Designing a Minibinder for an OmpA Family Protein

How can a small protein hold a surface that is greasy in the middle and charged around the rim? That is the problem posed by this OmpA family protein from Sphingomonas. A binder must cover the oily side chains while giving the polar groups beside them suitable partners.

Target sequence: MLTSFLALLASAQAAAPPAPMMIFFDSGGREIRREWEPVLDEAAKTAAGGTRLRITGHSDRPGSAAVNRRFALGRAQVVADALVARGVPRAALTVVSEGEDNPFVPTADGVREIQNRRVDILPE

Starting minibinder, 63 residues: QDKEELLIHMLAYLRRRIKGFPPISPEDGFKIFKKLGIKTIEDLIKYDKKKLKKEVKEFKKKQ

Predicted complex (target, then binder):
Amino acid sequence: MLTSFLALLASAQAAAPPAPMMIFFDSGGREIRREWEPVLDEAAKTAAGGTRLRITGHSDRPGSAAVNRRFALGRAQVVADALVARGVPRAALTVVSEGEDNPFVPTADGVREIQNRRVDILPE
Amino acid sequence: QDKEELLIHMLAYLRRRIKGFPPISPEDGFKIFKKLGIKTIEDLIKYDKKKLKKEVKEFKKKQ
Repeated sequence: MLTSFLALLASAQAAAPPAPMMIFFDSGGREIRREWEPVLDEAAKTAAGGTRLRITGHSDRPGSAAVNRRFALGRAQVVADALVARGVPRAALTVVSEGEDNPFVPTADGVREIQNRRVDILPE
Repeated sequence: QDKEELLIHMLAYLRRRIKGFPPISPEDGFKIFKKLGIKTIEDLIKYDKKKLKKEVKEFKKKQ
């Protein structure tokens, strides 16, 4: 009974959350490739309006979950540093990691997926 | 990062950013981006999202 009620409430709330901005990464990479710098410019512009940003690191599934969580945190930190270099106050940024959890494309354990190697940047 | 991987990432970006954006193959995405003059992430960010969605739908109708 409670699960049915919660599912109904979740459906009502699904209408219009803002989609995150995203930066994608090479396998094993924490460096922001130049192709993705326009996303950093867009995010910095958003934050300049006084908006806070939540920066969430993600990985694909090769490696252990614990290693991937730490690695994805490193990606999120690199993105946060790049935003600070663009004039965003660090206090406006929340940096978190979900590692291999909440993937864009679900896979079996250990499977590479280039669409999951990303950092999400979400206005809050 | 090779051209196919960048293209896959650009399409994933659109699918997450634009509600109801139709899935397309990398091959078809390449043809559409070439037609529209979209070469970079900056081009993609600046492009009219409604027009891009319409162009993809019309491309798929011709297939």

On the target, Met21, Met22, Phe24, Trp36, Val39, Phe104 and Ile114 supply much of the greasy surface, with Asp26, Glu35, Arg118 and Asp120 among the charges nearby. The binder lays its helix 1 across most of this and adds a smaller contact from helix 3. Structures and changes in binding alike are a computer model's predictions; none has been observed in an experiment.

1. Problem: On the binder's helix 1, Glu5 packs on target Ile114 but sits near the like charge of Asp26, while Arg16 packs on Met22 and Phe104 and forms a salt bridge with Asp120. What does the mutant E5M/R16Q do? Solution: It is predicted to destabilize the complex strongly, and the incumbent stays. The model finds no trustworthy placement for the mutant, so its new contacts are unknown. Gln16 is neutral and cannot keep the salt bridge, but the two swaps came together and neither can be blamed alone.

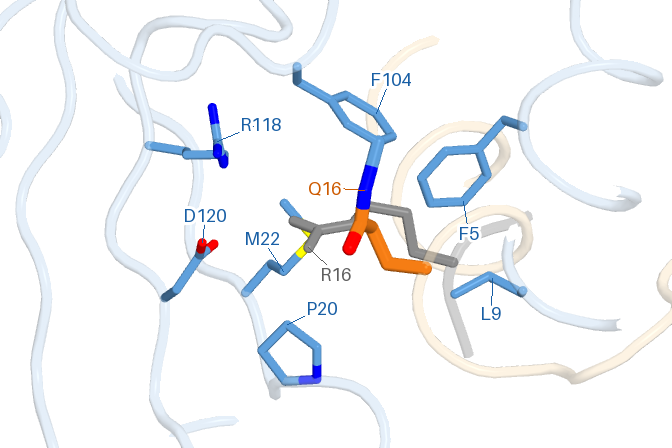
Close-up of R16Q, with the old side chain in gray, the new one in orange and target residues, including Met22, Phe104 and Asp120, in blue. In every panel, a dashed line is a polar contact in that particular model; the text counts only contacts that most of the models share.

2. Problem: Binder Arg17, also on helix 1, hydrogen-bonds to the backbone of target Ala19 and Pro20 and packs on Pro20, Met21 and Met22. Consider R16M/R17K/K57E, where Lys57 has no steady target contact. Does the mutant hold? Solution: It is inferior by the score, so the incumbent remains. Met16 still packs on Met22 and Phe104 and adds Arg118, but loses the salt bridge. Lys17 only grazes its neighbors and makes no hydrogen bond, and Tyr13 loses Val39. Lysine keeps the positive charge of arginine, so charge alone probably does not replace what Arg17 does.

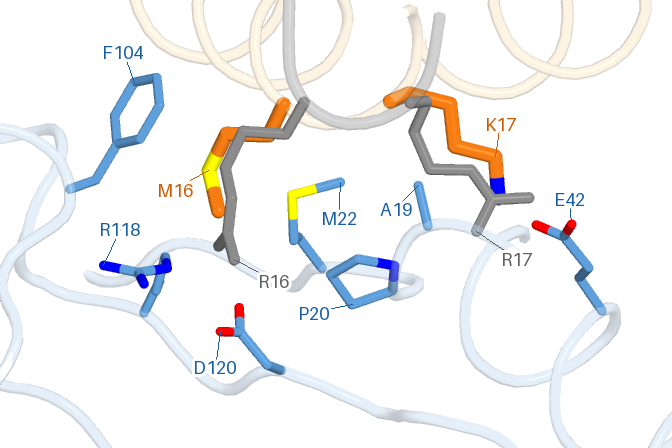
Close-up of R16M and R17K, with target residues including Ala19, Met22, Phe104 and Asp120.

3. Problem: Binder His9 packs on target Phe24, Trp36 and Ile114, and its side chain hydrogen-bonds to the backbone of Ile114. One turn along, Ala12 packs on Phe24, Phe104 and Gln115. What follows from H9F/A12S? Solution: Predicted affinity decreases sharply, and the incumbent stands. No reliable pose emerges. Phenylalanine is aromatic but has no polar side-chain group to renew the hydrogen bond, which may be part of the cost; the share owed to Ser12 is unknown.

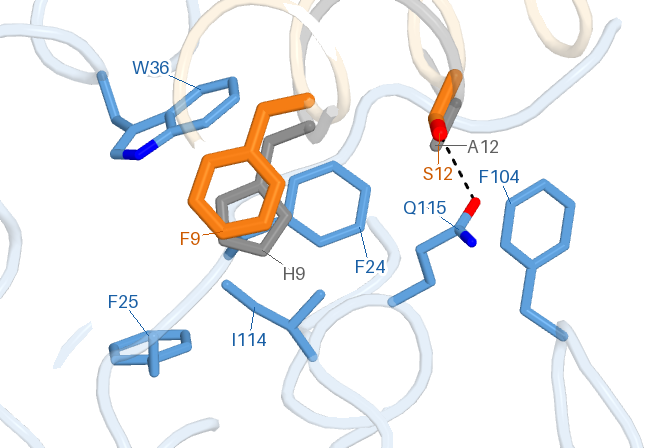
Close-up of H9F and A12S, with target residues including Phe24, Trp36, Phe104 and Ile114.

4. Problem: Binder Tyr13, in the middle of helix 1, packs on target Met22, Trp36 and Val39. Can two greasy, branched side chains serve in the mutant Y13V/R17I? Solution: This mutant is far inferior by the score and is not carried forward. The model cannot place it with confidence. Valine is smaller than tyrosine and isoleucine cannot make arginine's side-chain hydrogen bonds, so either loss could contribute.

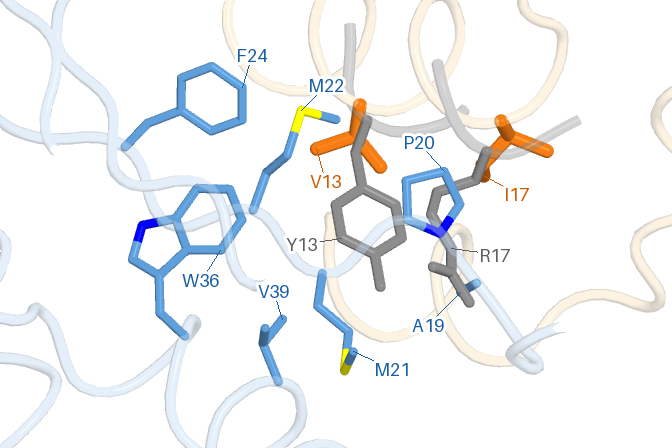
Close-up of Y13V and R17I, with target residues including Met21, Met22, Trp36 and Val39.

5. Problem: Binder Leu6 packs on target Glu35, and Ile8 packs on Ile114 and Gln115. What becomes of the helix 1 surface in L6M/I8F/Y13S? Solution: The complex is predicted to be heavily destabilized, leaving the incumbent in place. Again there is no dependable pose to read. Serine is small and polar where Tyr13 had covered greasy residues, a plausible weakness, though three swaps at once prevent a clear verdict on any of them.

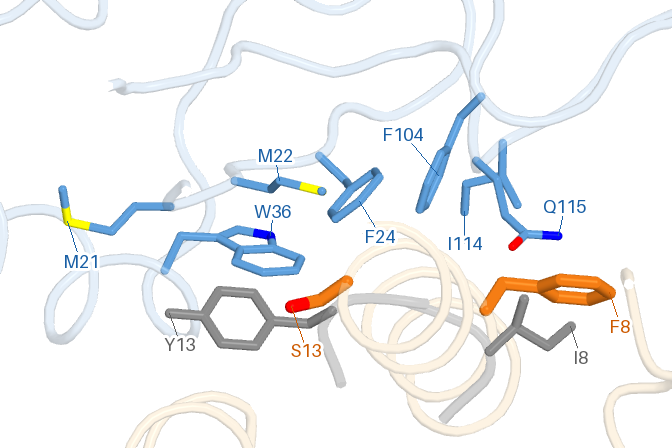
Close-up of Y13S and I8F, with target residues including Met22, Trp36, Ile114 and Gln115.

6. Problem: Binder Arg15 packs on target Phe104, next to Arg16 with its salt bridge to Asp120. What if the pair becomes R15W/R16D? Solution: By the score the mutant is far inferior, and the incumbent is kept. Its pose is too uncertain to interpret. Asp16 would bring a negative charge toward the negative Asp120, a likely handicap, but the effect of Trp15 cannot be separated from it.

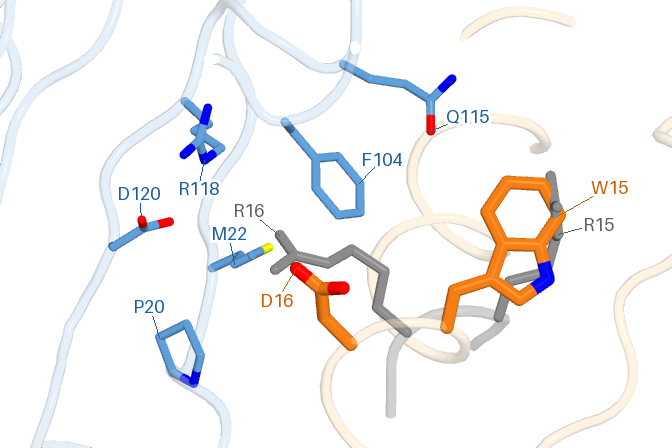
Close-up of R16D and R15W, with target residues including Met22, Phe104, Arg118 and Asp120.

7. Problem: Binder Ile41, on helix 3, packs on target Glu35 and Trp36. How does the complex respond to R17Q/I41E? Solution: Predicted affinity falls by a large margin, so neither swap is retained. No new contacts can be trusted. Glu41 would set a negative charge beside Glu35, which probably hurts; Gln17 is polar but uncharged, and its own effect stays hidden.

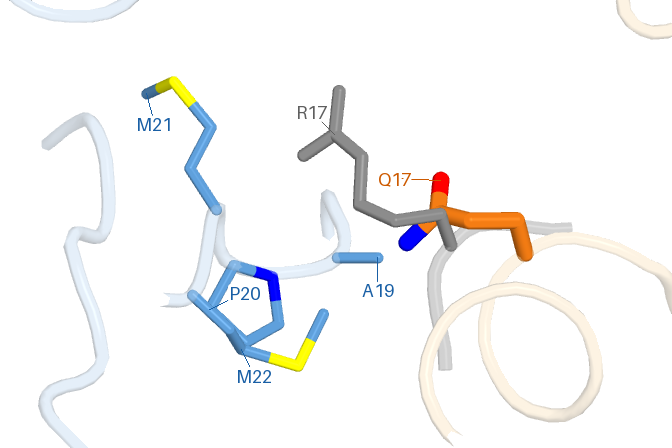
Close-up of R17Q laid onto the earlier design's pose, with target residues Ala19, Pro20, Met21 and Met22.

8. Problem: Binder Gln1, in the loop before helix 1, makes only slight contact with target Asp26 and Arg33. Is a smaller aromatic ring enough at position 13 in the mutant Q1A/Y13H/R15S? Solution: The mutant is predicted to be much the weaker binder, and the incumbent survives. The model settles on no convincing pose. Histidine is smaller and more polar than tyrosine, and serine is much shorter than arginine, so greasy cover may be lost at both positions.

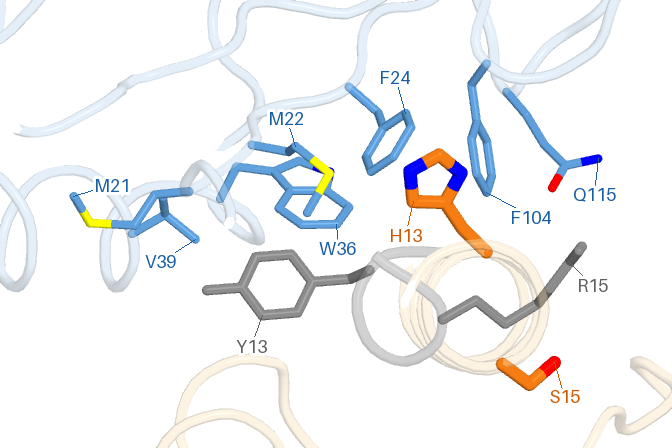
Close-up of Y13H and R15S laid onto the earlier design's pose, with target residues including Met22, Trp36, Val39 and Phe104.

9. Problem: Tyrosine is aromatic and has a polar group, like histidine, but it is larger. Does it suit position 9 in H9Y/R16Q? Solution: A large destabilization is predicted, and His9 and Arg16 both stay. There is no dependable structure to examine. Tyrosine's extra bulk may fit poorly beside Phe24, Trp36 and Ile114, but Gln16 arrives with it and clouds the answer.

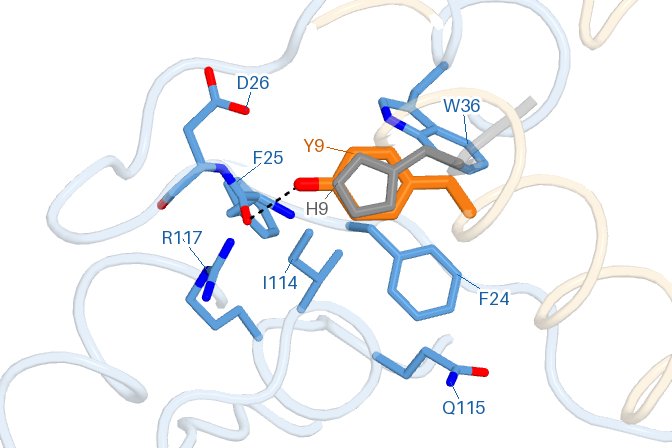
Close-up of H9Y, with target residues including Phe24, Trp36, Ile114 and Gln115.

10. Problem: Can position 9 do without a ring, and position 41 take a longer, flexible side chain? The mutant is H9Q/I41M. Solution: It is predicted to stabilize the complex and becomes the incumbent, carrying both swaps forward. Gln9 still packs on Phe24 and Trp36 and keeps the side-chain hydrogen bond to the backbone of Ile114, though it no longer packs on that residue. Met41 keeps Glu35 and Trp36 and adds Pro38. Tyr13 gains Met21 and loses Trp36. The kept hydrogen bond and wider greasy contact plausibly help, with credit shared.

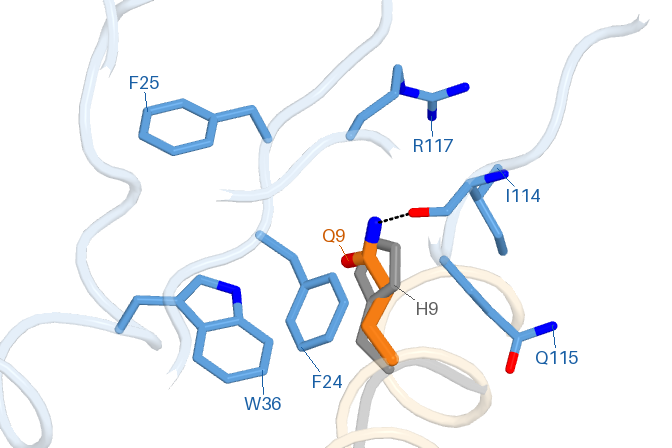
Close-up of H9Q, with target residues including Phe24, Trp36, Ile114 and Arg117.

11. Problem: Binder Ile45, on helix 3, now packs on target Pro38, Val39 and Glu42. Would a large aromatic residue improve matters in Q1G/I45W? Solution: The score hardly moves, so the incumbent is unchanged. Trp45 packs on Trp36, Pro38 and Val39 and hydrogen-bonds to the backbone of Glu35, but loses Glu42. Elsewhere Tyr13 regains Trp36, while Ala12 loses Phe104. These gains and losses may roughly cancel.

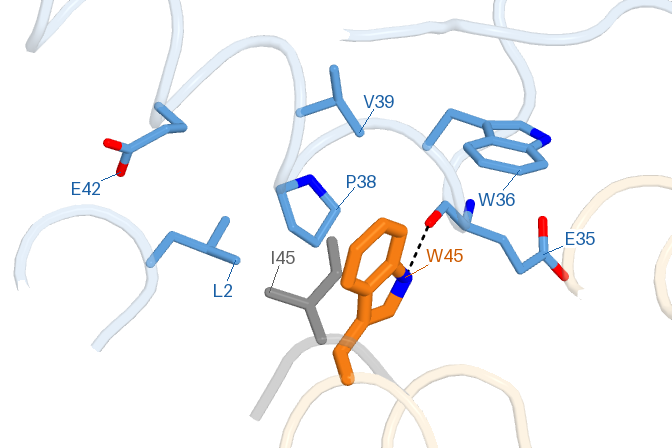
Close-up of I45W, with target residues including Glu35, Trp36, Pro38 and Val39.

12. Problem: Valine returns at position 13, this time beside a lysine, in Y13V/R17K. Does keeping a positive charge at position 17 rescue the mutant? Solution: No; it is far inferior by the score, and the incumbent remains. The model offers no firm pose. The likely difficulty is valine's smaller size against Met21, Met22 and Val39, though Lys17 may share the blame.

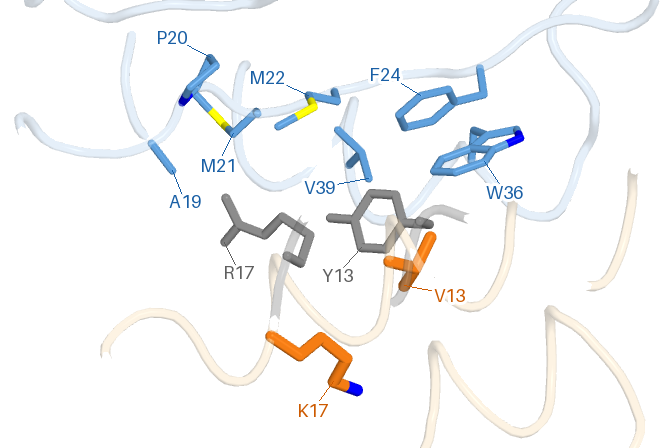
Close-up of Y13V and R17K, with target residues including Met21, Met22, Trp36 and Val39.

13. Problem: Lysine could still face Asp120 with a positive charge, while glutamine would bring polarity to the greasy helix 3 contact. What does R16K/I45Q yield? Solution: Predicted affinity drops greatly, and both swaps are discarded. The pose is unreliable. Gln45 is polar where Ile45 packs on Pro38 and Val39, a reasonable suspect, but the pairing leaves Lys16 untested on its own.

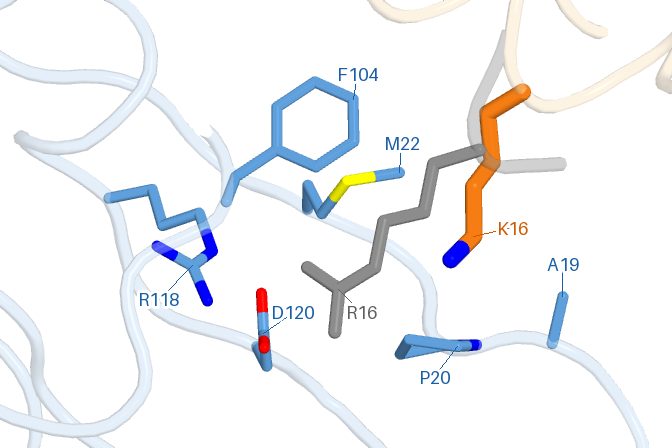
Close-up of R16K laid onto the earlier design's pose, with target residues including Met22, Phe104, Arg118 and Asp120.

14. Problem: How much rests on the Gln9 side chain? The mutant Q9A/R16N shortens it and replaces Arg16 with a small polar residue. Solution: A severe loss of stability is predicted, so the incumbent keeps Gln9 and Arg16. No confident structure results. Alanine cannot make the side-chain hydrogen bond to Ile114's backbone, which may matter, but Asn16 changes at the same time.

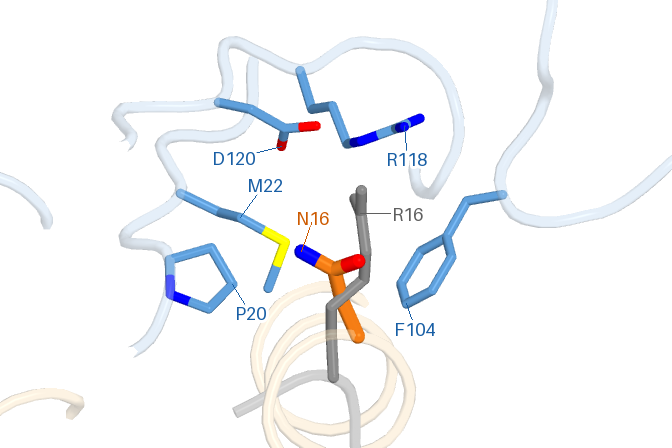
Close-up of R16N, with target residues Pro20, Met22, Phe104, Arg118 and Asp120.

15. Problem: Binder Glu42, on helix 3, packs on target Pro38. What happens when two side chains are cut back in R16G/E42A? Solution: The mutant is superior by the score and becomes the incumbent, with both swaps carried forward. Gly16 merely brushes Ala19, Pro20, Met22 and Phe104, and the salt bridge to Asp120 is gone; Ala42 still packs on Pro38. The contacts do not explain the gain, nor which swap brings it.

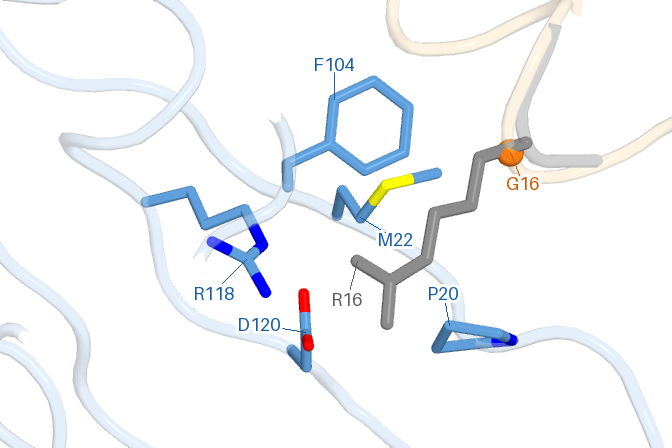
Close-up of R16G, with target residues Pro20, Met22, Phe104, Arg118 and Asp120.

16. Problem: Can residues away from the interface matter? In L7I/L44I/K49A, the swaps fall on helices 1, 3 and 4, and none of the original residues has a steady target contact. Solution: Predicted affinity increases, and all three swaps join the incumbent. The new residues do not touch the target steadily either. Met41 gains packing on Val39, but that single contact hardly accounts for the result, and the three swaps cannot be ranked.

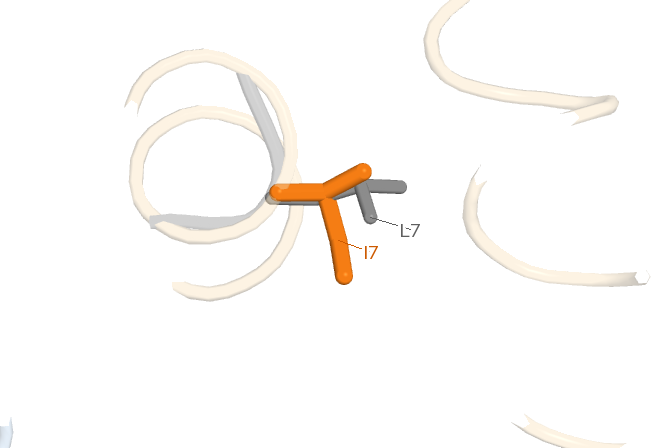
Close-up of L7I, where no target residue is close enough to be drawn.

17. Problem: Binder Leu6 now packs on target Glu35 and Trp36, and Arg15 packs on Phe104 and hydrogen-bonds to Gln115. How does helix 1 tolerate L6Y/A12E/R15F? Solution: Poorly: the mutant is predicted to be far less stable, and the incumbent stands. No usable pose is found. Glu12 would place a charge against Phe24 and Phe104, a probable penalty, while the parts played by Tyr6 and Phe15 remain open.

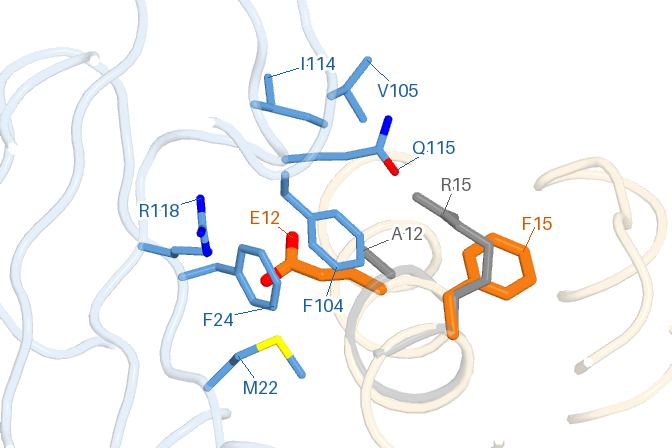
Close-up of A12E and R15F laid onto the earlier design's pose, with target residues including Phe24, Phe104, Ile114 and Gln115.

The overall best is therefore the incumbent carrying L7I/H9Q/R16G/I41M/E42A/L44I/K49A, predicted to be far superior to the starting design.

Final sequence: QDKEELIIQMLAYLRGRIKGFPPISPEDGFKIFKKLGIKTMADIIKYDAKKLKKEVKEFKKKQ

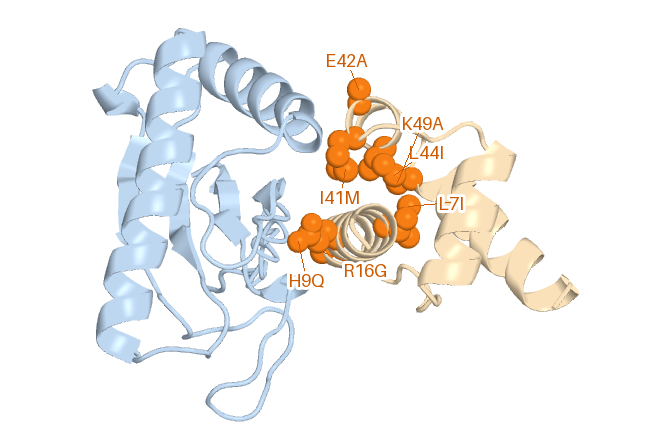
The whole final complex, with the target in pale blue, the binder in pale orange and the side chains that differ from the start as orange spheres.

What does this target want from a binder? The predictions favor a helix 1 that covers the greasy surface and also meets the backbone at its edges. Position 9 appears to need a side chain of moderate size that can hydrogen-bond to the backbone of Ile114; glutamine serves, while phenylalanine, tyrosine and alanine all appear in failed mutants. Tyr13 and Arg17 are best kept, since every mutant that changes either scores worse, though never through a single swap. Small Ala12 and long Arg15 also merit caution for the same reason.

On helix 3, positions 41 and 45 favor greasy side chains: methionine suits the first, and isoleucine or tryptophan the second. A negative charge near Glu35 or a polar residue against Pro38 and Val39 looks risky. Alanine is enough at position 42. Position 16 is the puzzle: glycine appears in a superior mutant, yet glutamine, methionine, aspartate, lysine and asparagine all appear in inferior ones, each with other swaps. Its salt bridge seems dispensable, but the reason is unsettled.